Nanobody design against UPF0102 protein C4562_06755

The target was UPF0102 protein C4562_06755 from an Actinomycetota bacterium: MINKELGKQGEAMACLLLKRQGFSILCRNYANRIGEIDVIAKKGNTLVFCEVKTRNNTNYGQPFEAVSSHKQKTINRLALMFLQRHPELLDYEIRFDVVSILFNGKKHNIFHIENAF

The starting nanobody, numbered sequentially along its chain, was: QVQLVESGGGLVQAGGSLRLSCAVSGRTEDVYAIGWFRQAPGKEREFVAGILVIRGSTYVADSAKGRFTISRDNAKNSVYLQMDSLKPEDTALYYCAARVRLSGKKITDEEDYDYWGQGTQVTVSS

Predicted starting complex, target first:
């Protein structure tokens, strides 16, 4: 239960982070039967597909897990499906980012990894 | 999980024409771009031509502009390189390659291609 609420809060925080960096949010929770991309955003000629990861403070001091090879392939396939429906974006530079958010009570730390995979 | 098989290479006189074929199989729905590269003996492999599968946009290296044309047949899952006005300096082993990753810089960058064929030899005699 708490993990689902943390995930929604984390996605909202990731969108805010991206907006502060000058990105426009194109889509949140782009999903179909094969999977989901948490955030899709653009800035200038760059299109970002962003995975958002959240953790409680019980994982403090441990490294965030990398996005698995299987998840990377799923995200890449979903991004291709998105581009097929938005041909005006095909000339953009594509980037896959990870935003990791560690919650510690009412505090949080955000780690944004550009070109994560 | 993408396989590529080139064909159509051979010996041709300068000024002649040749059409290379690249048969693409496996998870073809994952392919973002197909590129042709070539490597002459003692030289680095270089980009020749490429096509973005989704859009059909094509790119041709300066050395081949006006002489080579890349095209696609979706029904056969094949990509073709039509080579006209061939010169002896076009002699090389020609590779077809598939790019499934969307991240990267340019269609011309060979390091962004994930799957490669075995190559087909083109020899242009004087």
């Amino acid at each position: 239960m708490i993990n689902k609420e943390l995930g929604k809060q984390g996605e909202a925080m990731a969108c805010l982070l991206l907006k502060r960096q000058g990105f426009s949010i194109l889509c949140r929770n782009y999903a179909n039967r094969i999977g989901e991309i948490d955030v899709i955003a653009k800035k200038g000629n760059t299109l970002v597909f962003c995975e958002v990861k959240t953790r409680n403070n019980t994982n403090y001091g441990q490294p965030f897990e990398a996005v698995s090879s299987h998840k990377q392939k799923t995200i890449n396939r979903l991004a291709l499906m998105f581009l097929q429906r938005h041909p005006e974006l095909l000339d953009y530079e594509i980037r896959f980012d990870v935003v990791s958010i560690l919650f510690n009570g009412k505090k949080h730390n955000i780690f944004h990894i550009e070109n994560a995979f | 999980q993408v396989q590529l098989v080139e064909s159509g290479g051979g010996l041709v006189q300068a000024g002649g024409s040749l059409r290379l074929s690249c048969a693409v199989s496996g998870r073809t729905e994952d392919v973002y771009a197909i590129g042709w590269f070539r490597q002459a003996p003692g030289k680095e492999r270089e980009f020749v031509a490429g096509i973005l599968v989704i859009r059909g946009s094509t790119y041709v290296a300066d050395s081949a502009k006006g002489r080579f044309t890349i095209s696609r047949d979706n029904a056969k899952n094949s990509v073709y390189l039509q080579m006209d006005s061939l010169k002896p300096e076009d002699t090389a082993l020609y590779y077809c390659a598939a790019r499934v990753r969307l991240s990267g810089k340019k269609i011309t960058d060979e390091e962004d291609y994930d799957y490669w064929g075995q190559g087909t030899q083109v020899t242009v005699s004087s």

All structures and changes in binding described here were predicted by computation, and none was measured.

The first mutant combined R55Y, V100Y and S103L, and was computed to be strongly unfavorable. In the starting design, Arg55 in the binder's CDR2 lay against target Leu90 and formed a salt bridge with target Asp91. In CDR3, Val100 made a backbone hydrogen bond to target Asn76, and Ser103 rested on target Phe96. The mutant could not be placed reliably. Tyrosine lacks the charge to pair with Asp91, and the larger CDR3 side chains may have crowded the surface.

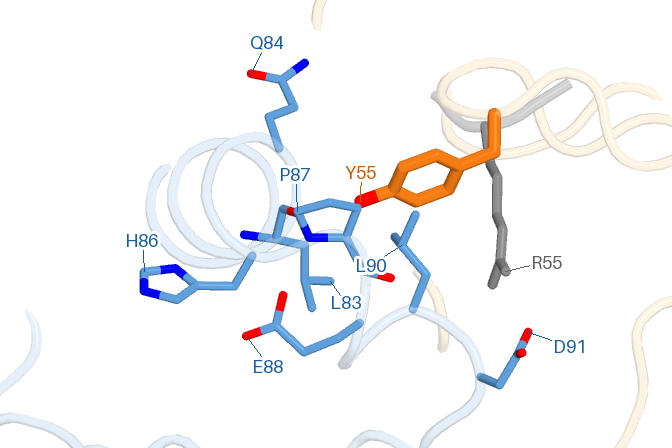
R55Y, laid onto the earlier design's pose, is shown near target Pro87, Leu90 and Asp91, with the old side chain gray, the new one orange and target residues blue. In every panel, a dashed line is a polar contact in that particular model; only those that persist from model to model count as bonds in the text.

With D30W and R55H, the modelled interaction got weaker, and the binding position became uncertain. Asp30 in CDR1 had paired with target Arg77, as Arg55 had with Asp91. Tryptophan is uncharged and histidine mostly so, making the loss of these salt bridges a likely cause.

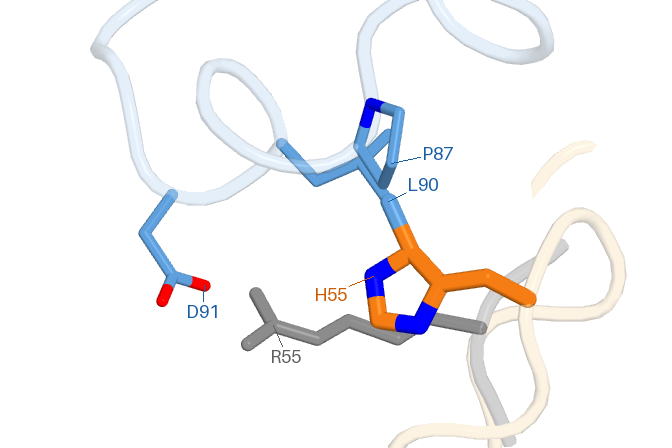
R55H is shown with target Pro87, Leu90 and Asp91.

The mutant carrying R55K and L102V outperformed the starting design in silico and became the current lead. Lys55 preserved the contacts with Leu90 and Asp91. In CDR3, Val102 kept leucine's backbone hydrogen bond to Asn76 and its packing against target Leu80, Leu83 and Phe96, but no longer reached Ala79 or Ile94. Meanwhile, binder Tyr32 settled against Leu90, Ser103 met Ile94, and Gly104 formed a backbone-to-backbone hydrogen bond with Ile94. The shorter valine may have let CDR3 approach this target strand, although the two replacements were not tested separately.

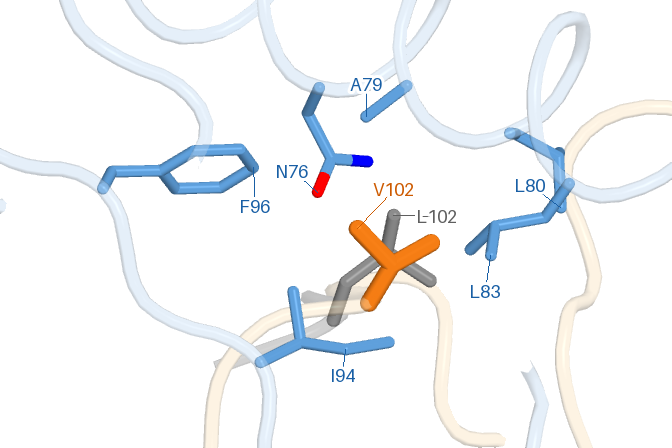
L102V is shown among target Asn76, Ala79, Leu80, Leu83, Ile94 and Phe96.

Y32A together with S103H was predicted to be highly deleterious. Tyr32 in CDR1 had covered target Leu80 and Leu90, while Ser103 had fitted against Ile94 and Phe96. No dependable pose remained. Alanine is probably too small to cover those leucines, and histidine may have been too bulky beside the strand.

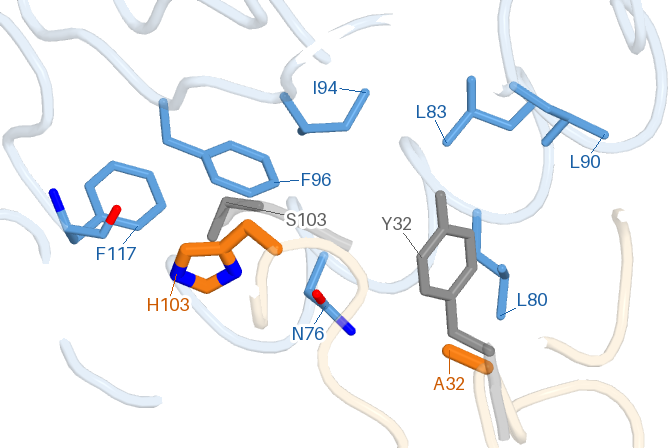
S103H and Y32A are shown with target Leu80, Leu90, Ile94 and Phe96.

The modelled interface improved with L52R, S57T and A103 in place of serine (S103A), and all three were carried forward. In CDR2, Leu52 had only grazed target Leu90. Arg52 packed against it, hydrogen-bonded to its backbone and formed a salt bridge with Asp91, uses well suited to a long side chain with a charged tip. Ala103 kept serine's contacts and added target Arg95, while Val102 shifted from Phe96 to Ile94. Position 57 had no lasting target contact before or after. Arg52 offered the clearest explanation, though it was not isolated.

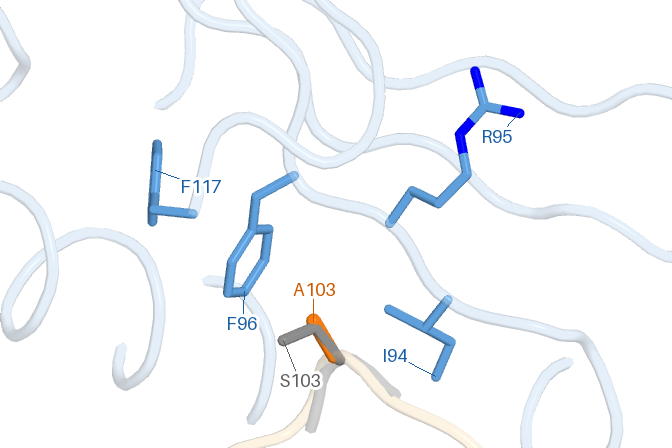
S103A is shown beside target Ile94, Arg95 and Phe96.

A mutant with R52V and V102F underperformed the current lead by a wide margin in silico, leaving its placement unresolved. Valine could supply neither Arg52's salt bridge nor its side-chain hydrogen bond. Binder Val102 had nestled among target Asn76, Leu80 and Ile94, where a rigid phenyl ring may not have fitted.

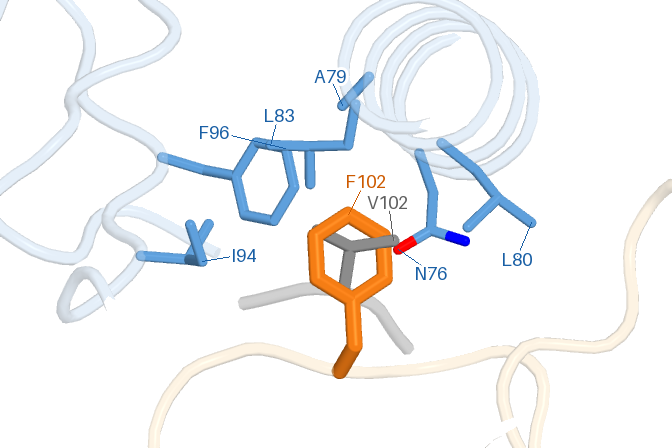
V102F is shown among target Asn76, Leu80, Leu83, Ile94 and Phe96.

Combining R27W, K55I and A103E made the modelled interaction much weaker. Arg27 in CDR1 had sat near the like charge of target Arg77, Lys55 had lain on Leu90, and Ala103 had packed against Ile94, Arg95 and Phe96. The mutant had no trustworthy pose. Any relief of repulsion was apparently outweighed, perhaps by the cost of putting a larger, charged glutamate against a largely nonpolar patch.

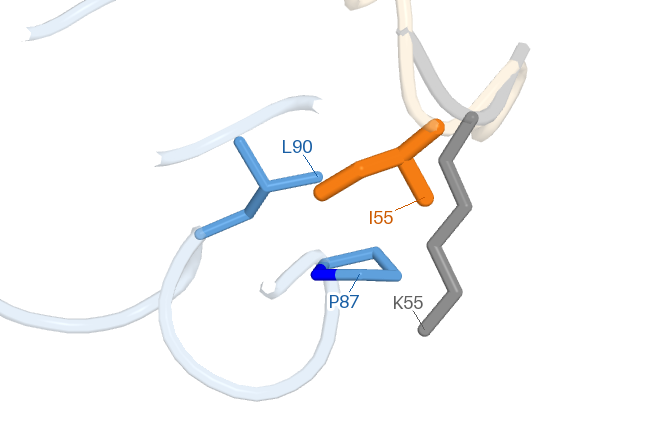
K55I, laid onto the earlier design's pose, is shown with target Pro87 and Leu90.

The replacements D30S, R52V and I54M were computed to be very unfavorable, and the model could not settle on a complex. Asp30 and Arg52 had paired with target Arg77 and Asp91, and neither new residue carried a charge. Methionine may also have been a poorer fit than the branched Ile54, which had packed from CDR2 against Leu80, Leu83, Gln84 and Leu90.

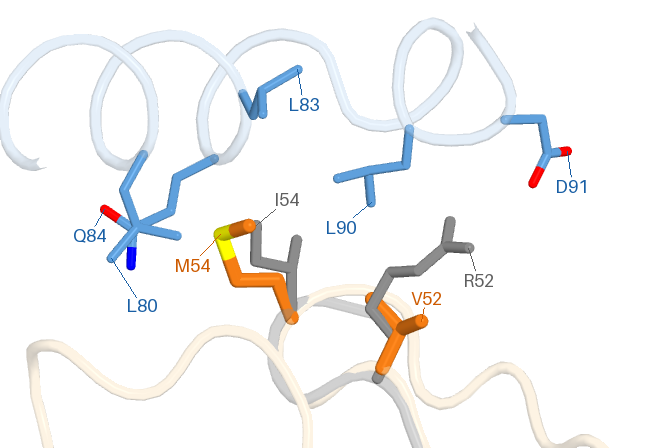
I54M and R52V are shown with target Leu80, Leu83, Gln84, Leu90 and Asp91.

With Y32L and R101N, the modelled interface deteriorated sharply and no credible pose emerged. Tyr32 had rested on target Leu90, whereas Arg101 in CDR3 had merely brushed Asn76. The tyrosine was therefore the likelier loss, suggesting that a hydrophobic side chain alone could not stand in for its ring.

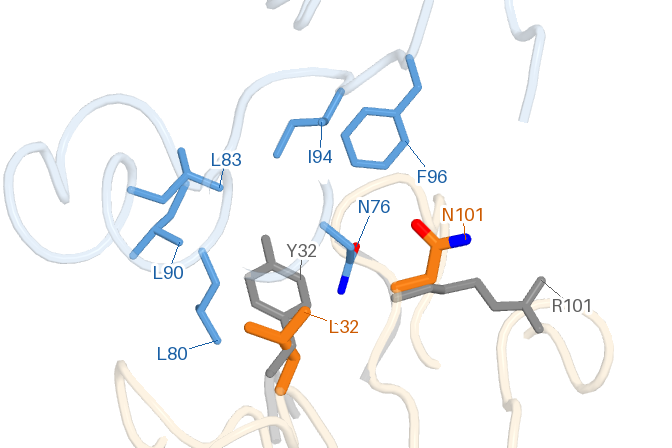
Y32L and R101N are shown with target Asn76, Leu80, Leu90 and Phe96.

R27L, R52E and A103G were together predicted to be strongly deleterious. Leu27 removed the like charge near target Arg77 but hardly touched it. Glu52 lost arginine's hydrogen bond and salt bridge, barely reached Leu90 and brought a negative charge toward Asp91. Gly103, lacking alanine's methyl group, kept only a faint contact with Ile94. Binder Lys55 resumed its pairing with Asp91 and Tyr32 gained Leu80, but these did not compensate.

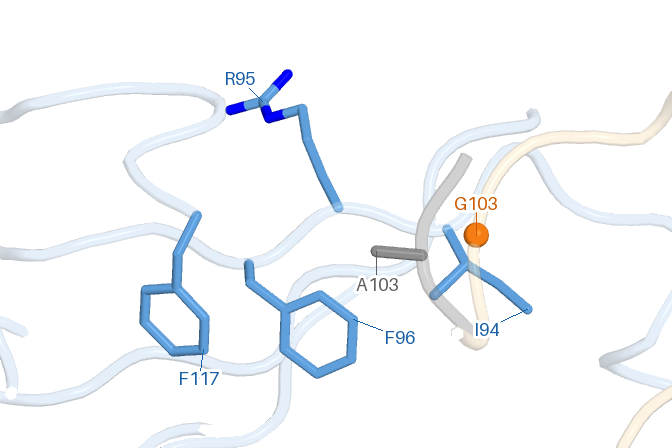
A103G is shown beside target Ile94, Arg95 and Phe96.

Pairing R52E with G104K also underperformed in silico. Glu52 again gave up arginine's interactions, leaving Lys55 to pair with Asp91. Lys104 retained the backbone hydrogen bond to target Ile94 and added packing against Glu93 and Ile94, while Val102 traded its packing on Asn76 and Ile94 for Phe96. Position 104 could thus accommodate a flexible side chain, and the charge reversal at 52 was the more plausible liability.

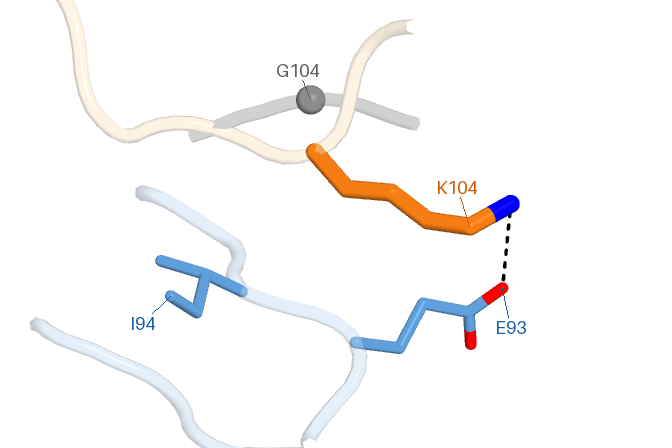
G104K is shown with target Glu93 and Ile94.

The modelled interaction got stronger with V53T and D109R, and this mutant became the current lead. Neither position, in CDR2 and CDR3 respectively, made steady contact with the target before or after. Binder Val102 moved from Ile94 to Phe96, but the contacts did not explain the gain.

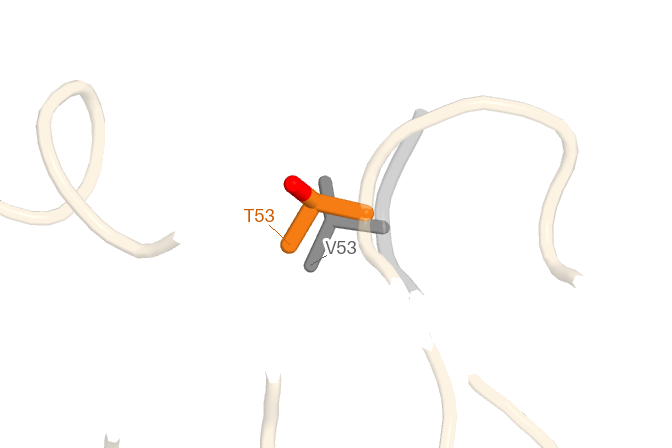
V53T is shown with no target residue close enough to be drawn.

Y32R with R101K was computed to be markedly unfavorable and gave no reliable placement. Lysine conserved the charge of Arg101, which had scarcely met target Asn76. Exchanging Tyr32's ring for a charged group beside the nonpolar Leu90 seemed the more damaging change.

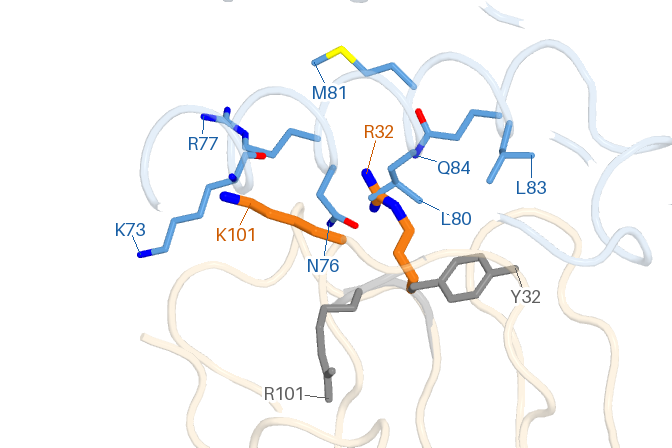
Y32R and R101K, laid onto the earlier design's pose, are shown near target Asn76, Arg77, Leu80 and Leu83.

Under E29G, Y32N and A103F, the modelled interface deteriorated severely, and the pose could not be established. Glu29 in CDR1 had only skimmed target Leu80. More probably, the small polar asparagine failed to cover Leu90 as Tyr32 had, or phenylalanine overfilled Ala103's place against Phe96.

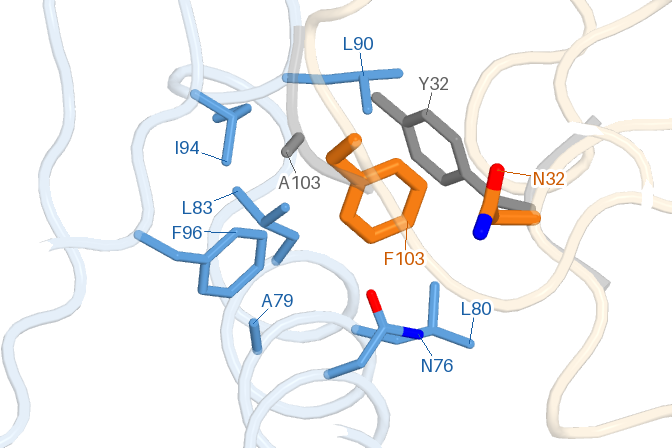
A103F and Y32N are shown with target Leu80, Leu90, Ile94 and Phe96.

The mutant with R101N and A103S was predicted to be neutral and was not carried forward. Asn101 lightly touched target Asn76 and Phe96, Ser103 packed on Phe96 as alanine had, and Val102 lost its packing against Asn76. Either small residue seemed acceptable at 103. The tolerance of R101N also pointed toward Y32L as the cause of that earlier pair's decline.

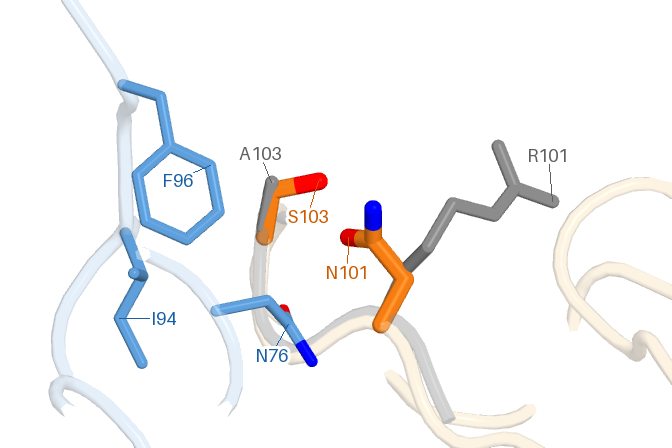
A103S and R101N are shown with target Asn76, Ile94 and Phe96.

R52K, V100I and R101S were predicted to be beneficial, producing a new lead. Lys52 kept the packing on target Leu90 and the salt bridge with Asp91, and restored the hydrogen bond to Leu90's backbone, which Arg52 no longer made in the preceding lead. Ile100 preserved the backbone hydrogen bond to Asn76. Ser101, like arginine, was marginal, just reaching Asn76 and Phe96, and Val102 ceased packing on Asn76. Lysine may have fitted the target loop better, but the gain belonged to the set.

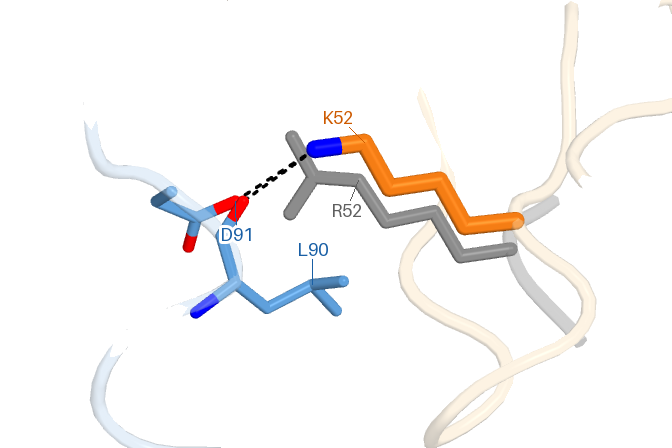
R52K is shown with target Leu90 and Asp91.

A mutant bearing E29Y, K52P and G104Y fell far below the current lead in silico and lacked a convincing pose. Proline could not reproduce Lys52's polar contacts and may have distorted CDR2. Tyrosine at 104 may have disturbed glycine's backbone pairing with target Ile94. Glu29 had had little contact with Leu80 to lose.

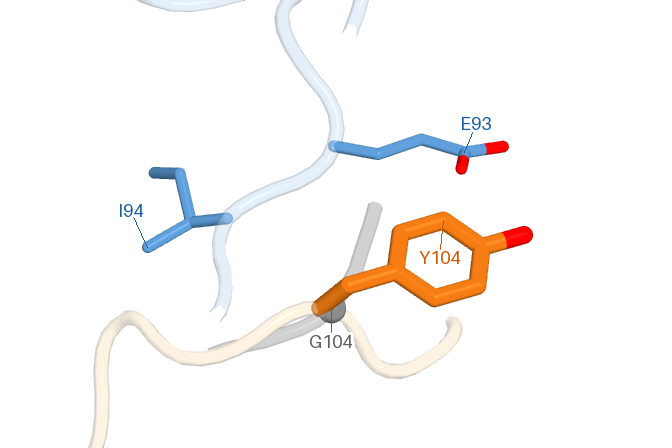
G104Y is shown with target Glu93 and Ile94.

With Y32N and G104L, the modelled interaction became far weaker and the binding position was again indeterminate. Tyr32 had packed against target Leu80 and Leu90, and Gly104 had hydrogen-bonded to Ile94. Loss of the ring fitted the earlier pattern, so leucine's own effect remained unclear.

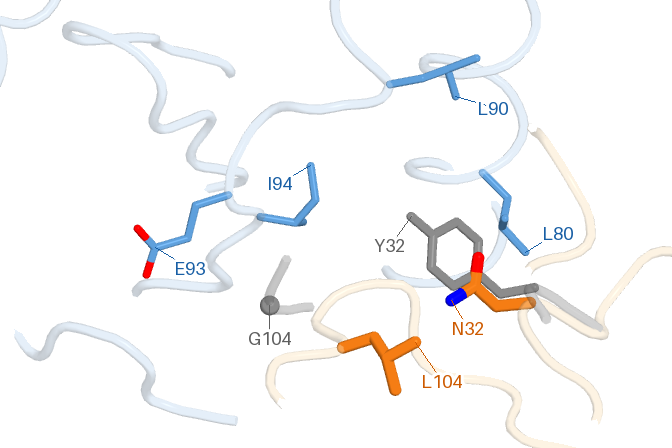
G104L and Y32N are shown with target Leu80, Leu90, Glu93 and Ile94.

The best design overall carried L52K, V53T, R55K, S57T, V100I, R101S, L102V, S103A and D109R. It far outperformed the starting nanobody in silico, with a confidently predicted interface. Its sequence was: QVQLVESGGGLVQAGGSLRLSCAVSGRTEDVYAIGWFRQAPGKEREFVAGIKTIKGTTYVADSAKGRFTISRDNAKNSVYLQMDSLKPEDTALYYCAARISVAGKKITREEDYDYWGQGTQVTVSS

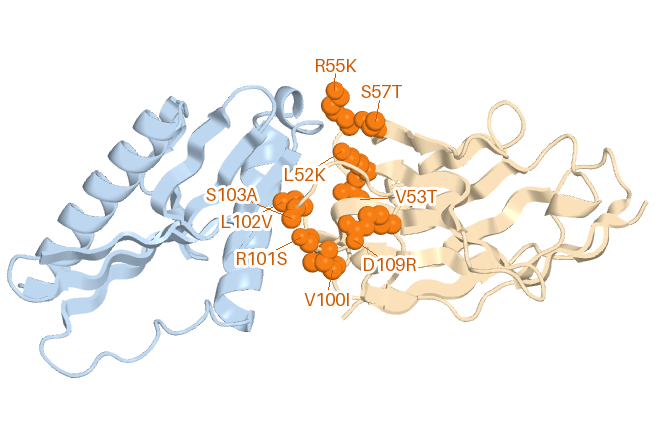
The final complex is shown with the target pale blue, the binder pale orange and side chains that differ from the start as orange spheres.

The predictions favored nonpolar cover for target Leu80, Leu83, Leu90 and Phe96, supplied mainly by binder Tyr32, Ile54 and a compact Val102. They favored lysine or arginine at binder position 52 to engage Asp91 and the Leu90 backbone, supported by Lys55 against Pro87 and Leu90 and a hydrogen bond from binder Tyr59 to Asp91. The best model also retained Asp30 opposite target Arg77. In CDR3, the preferred arrangement had backbone hydrogen bonds from Ile100 and Val102 to Asn76 and from Gly104 to Ile94, with alanine or serine at 103 and Lys105 resting on target Glu93. Position 101 tolerated small polar residues.

The predictions argued against replacing Tyr32, removing the positive charge at 52 or 55, losing Asp30, placing aromatic rings at 100 or 102 to 104, and using either glycine or a large side chain at 103. Because every mutant combined replacements, these preferences were inferences, best supported by the recurring results at positions 32, 52 and 103.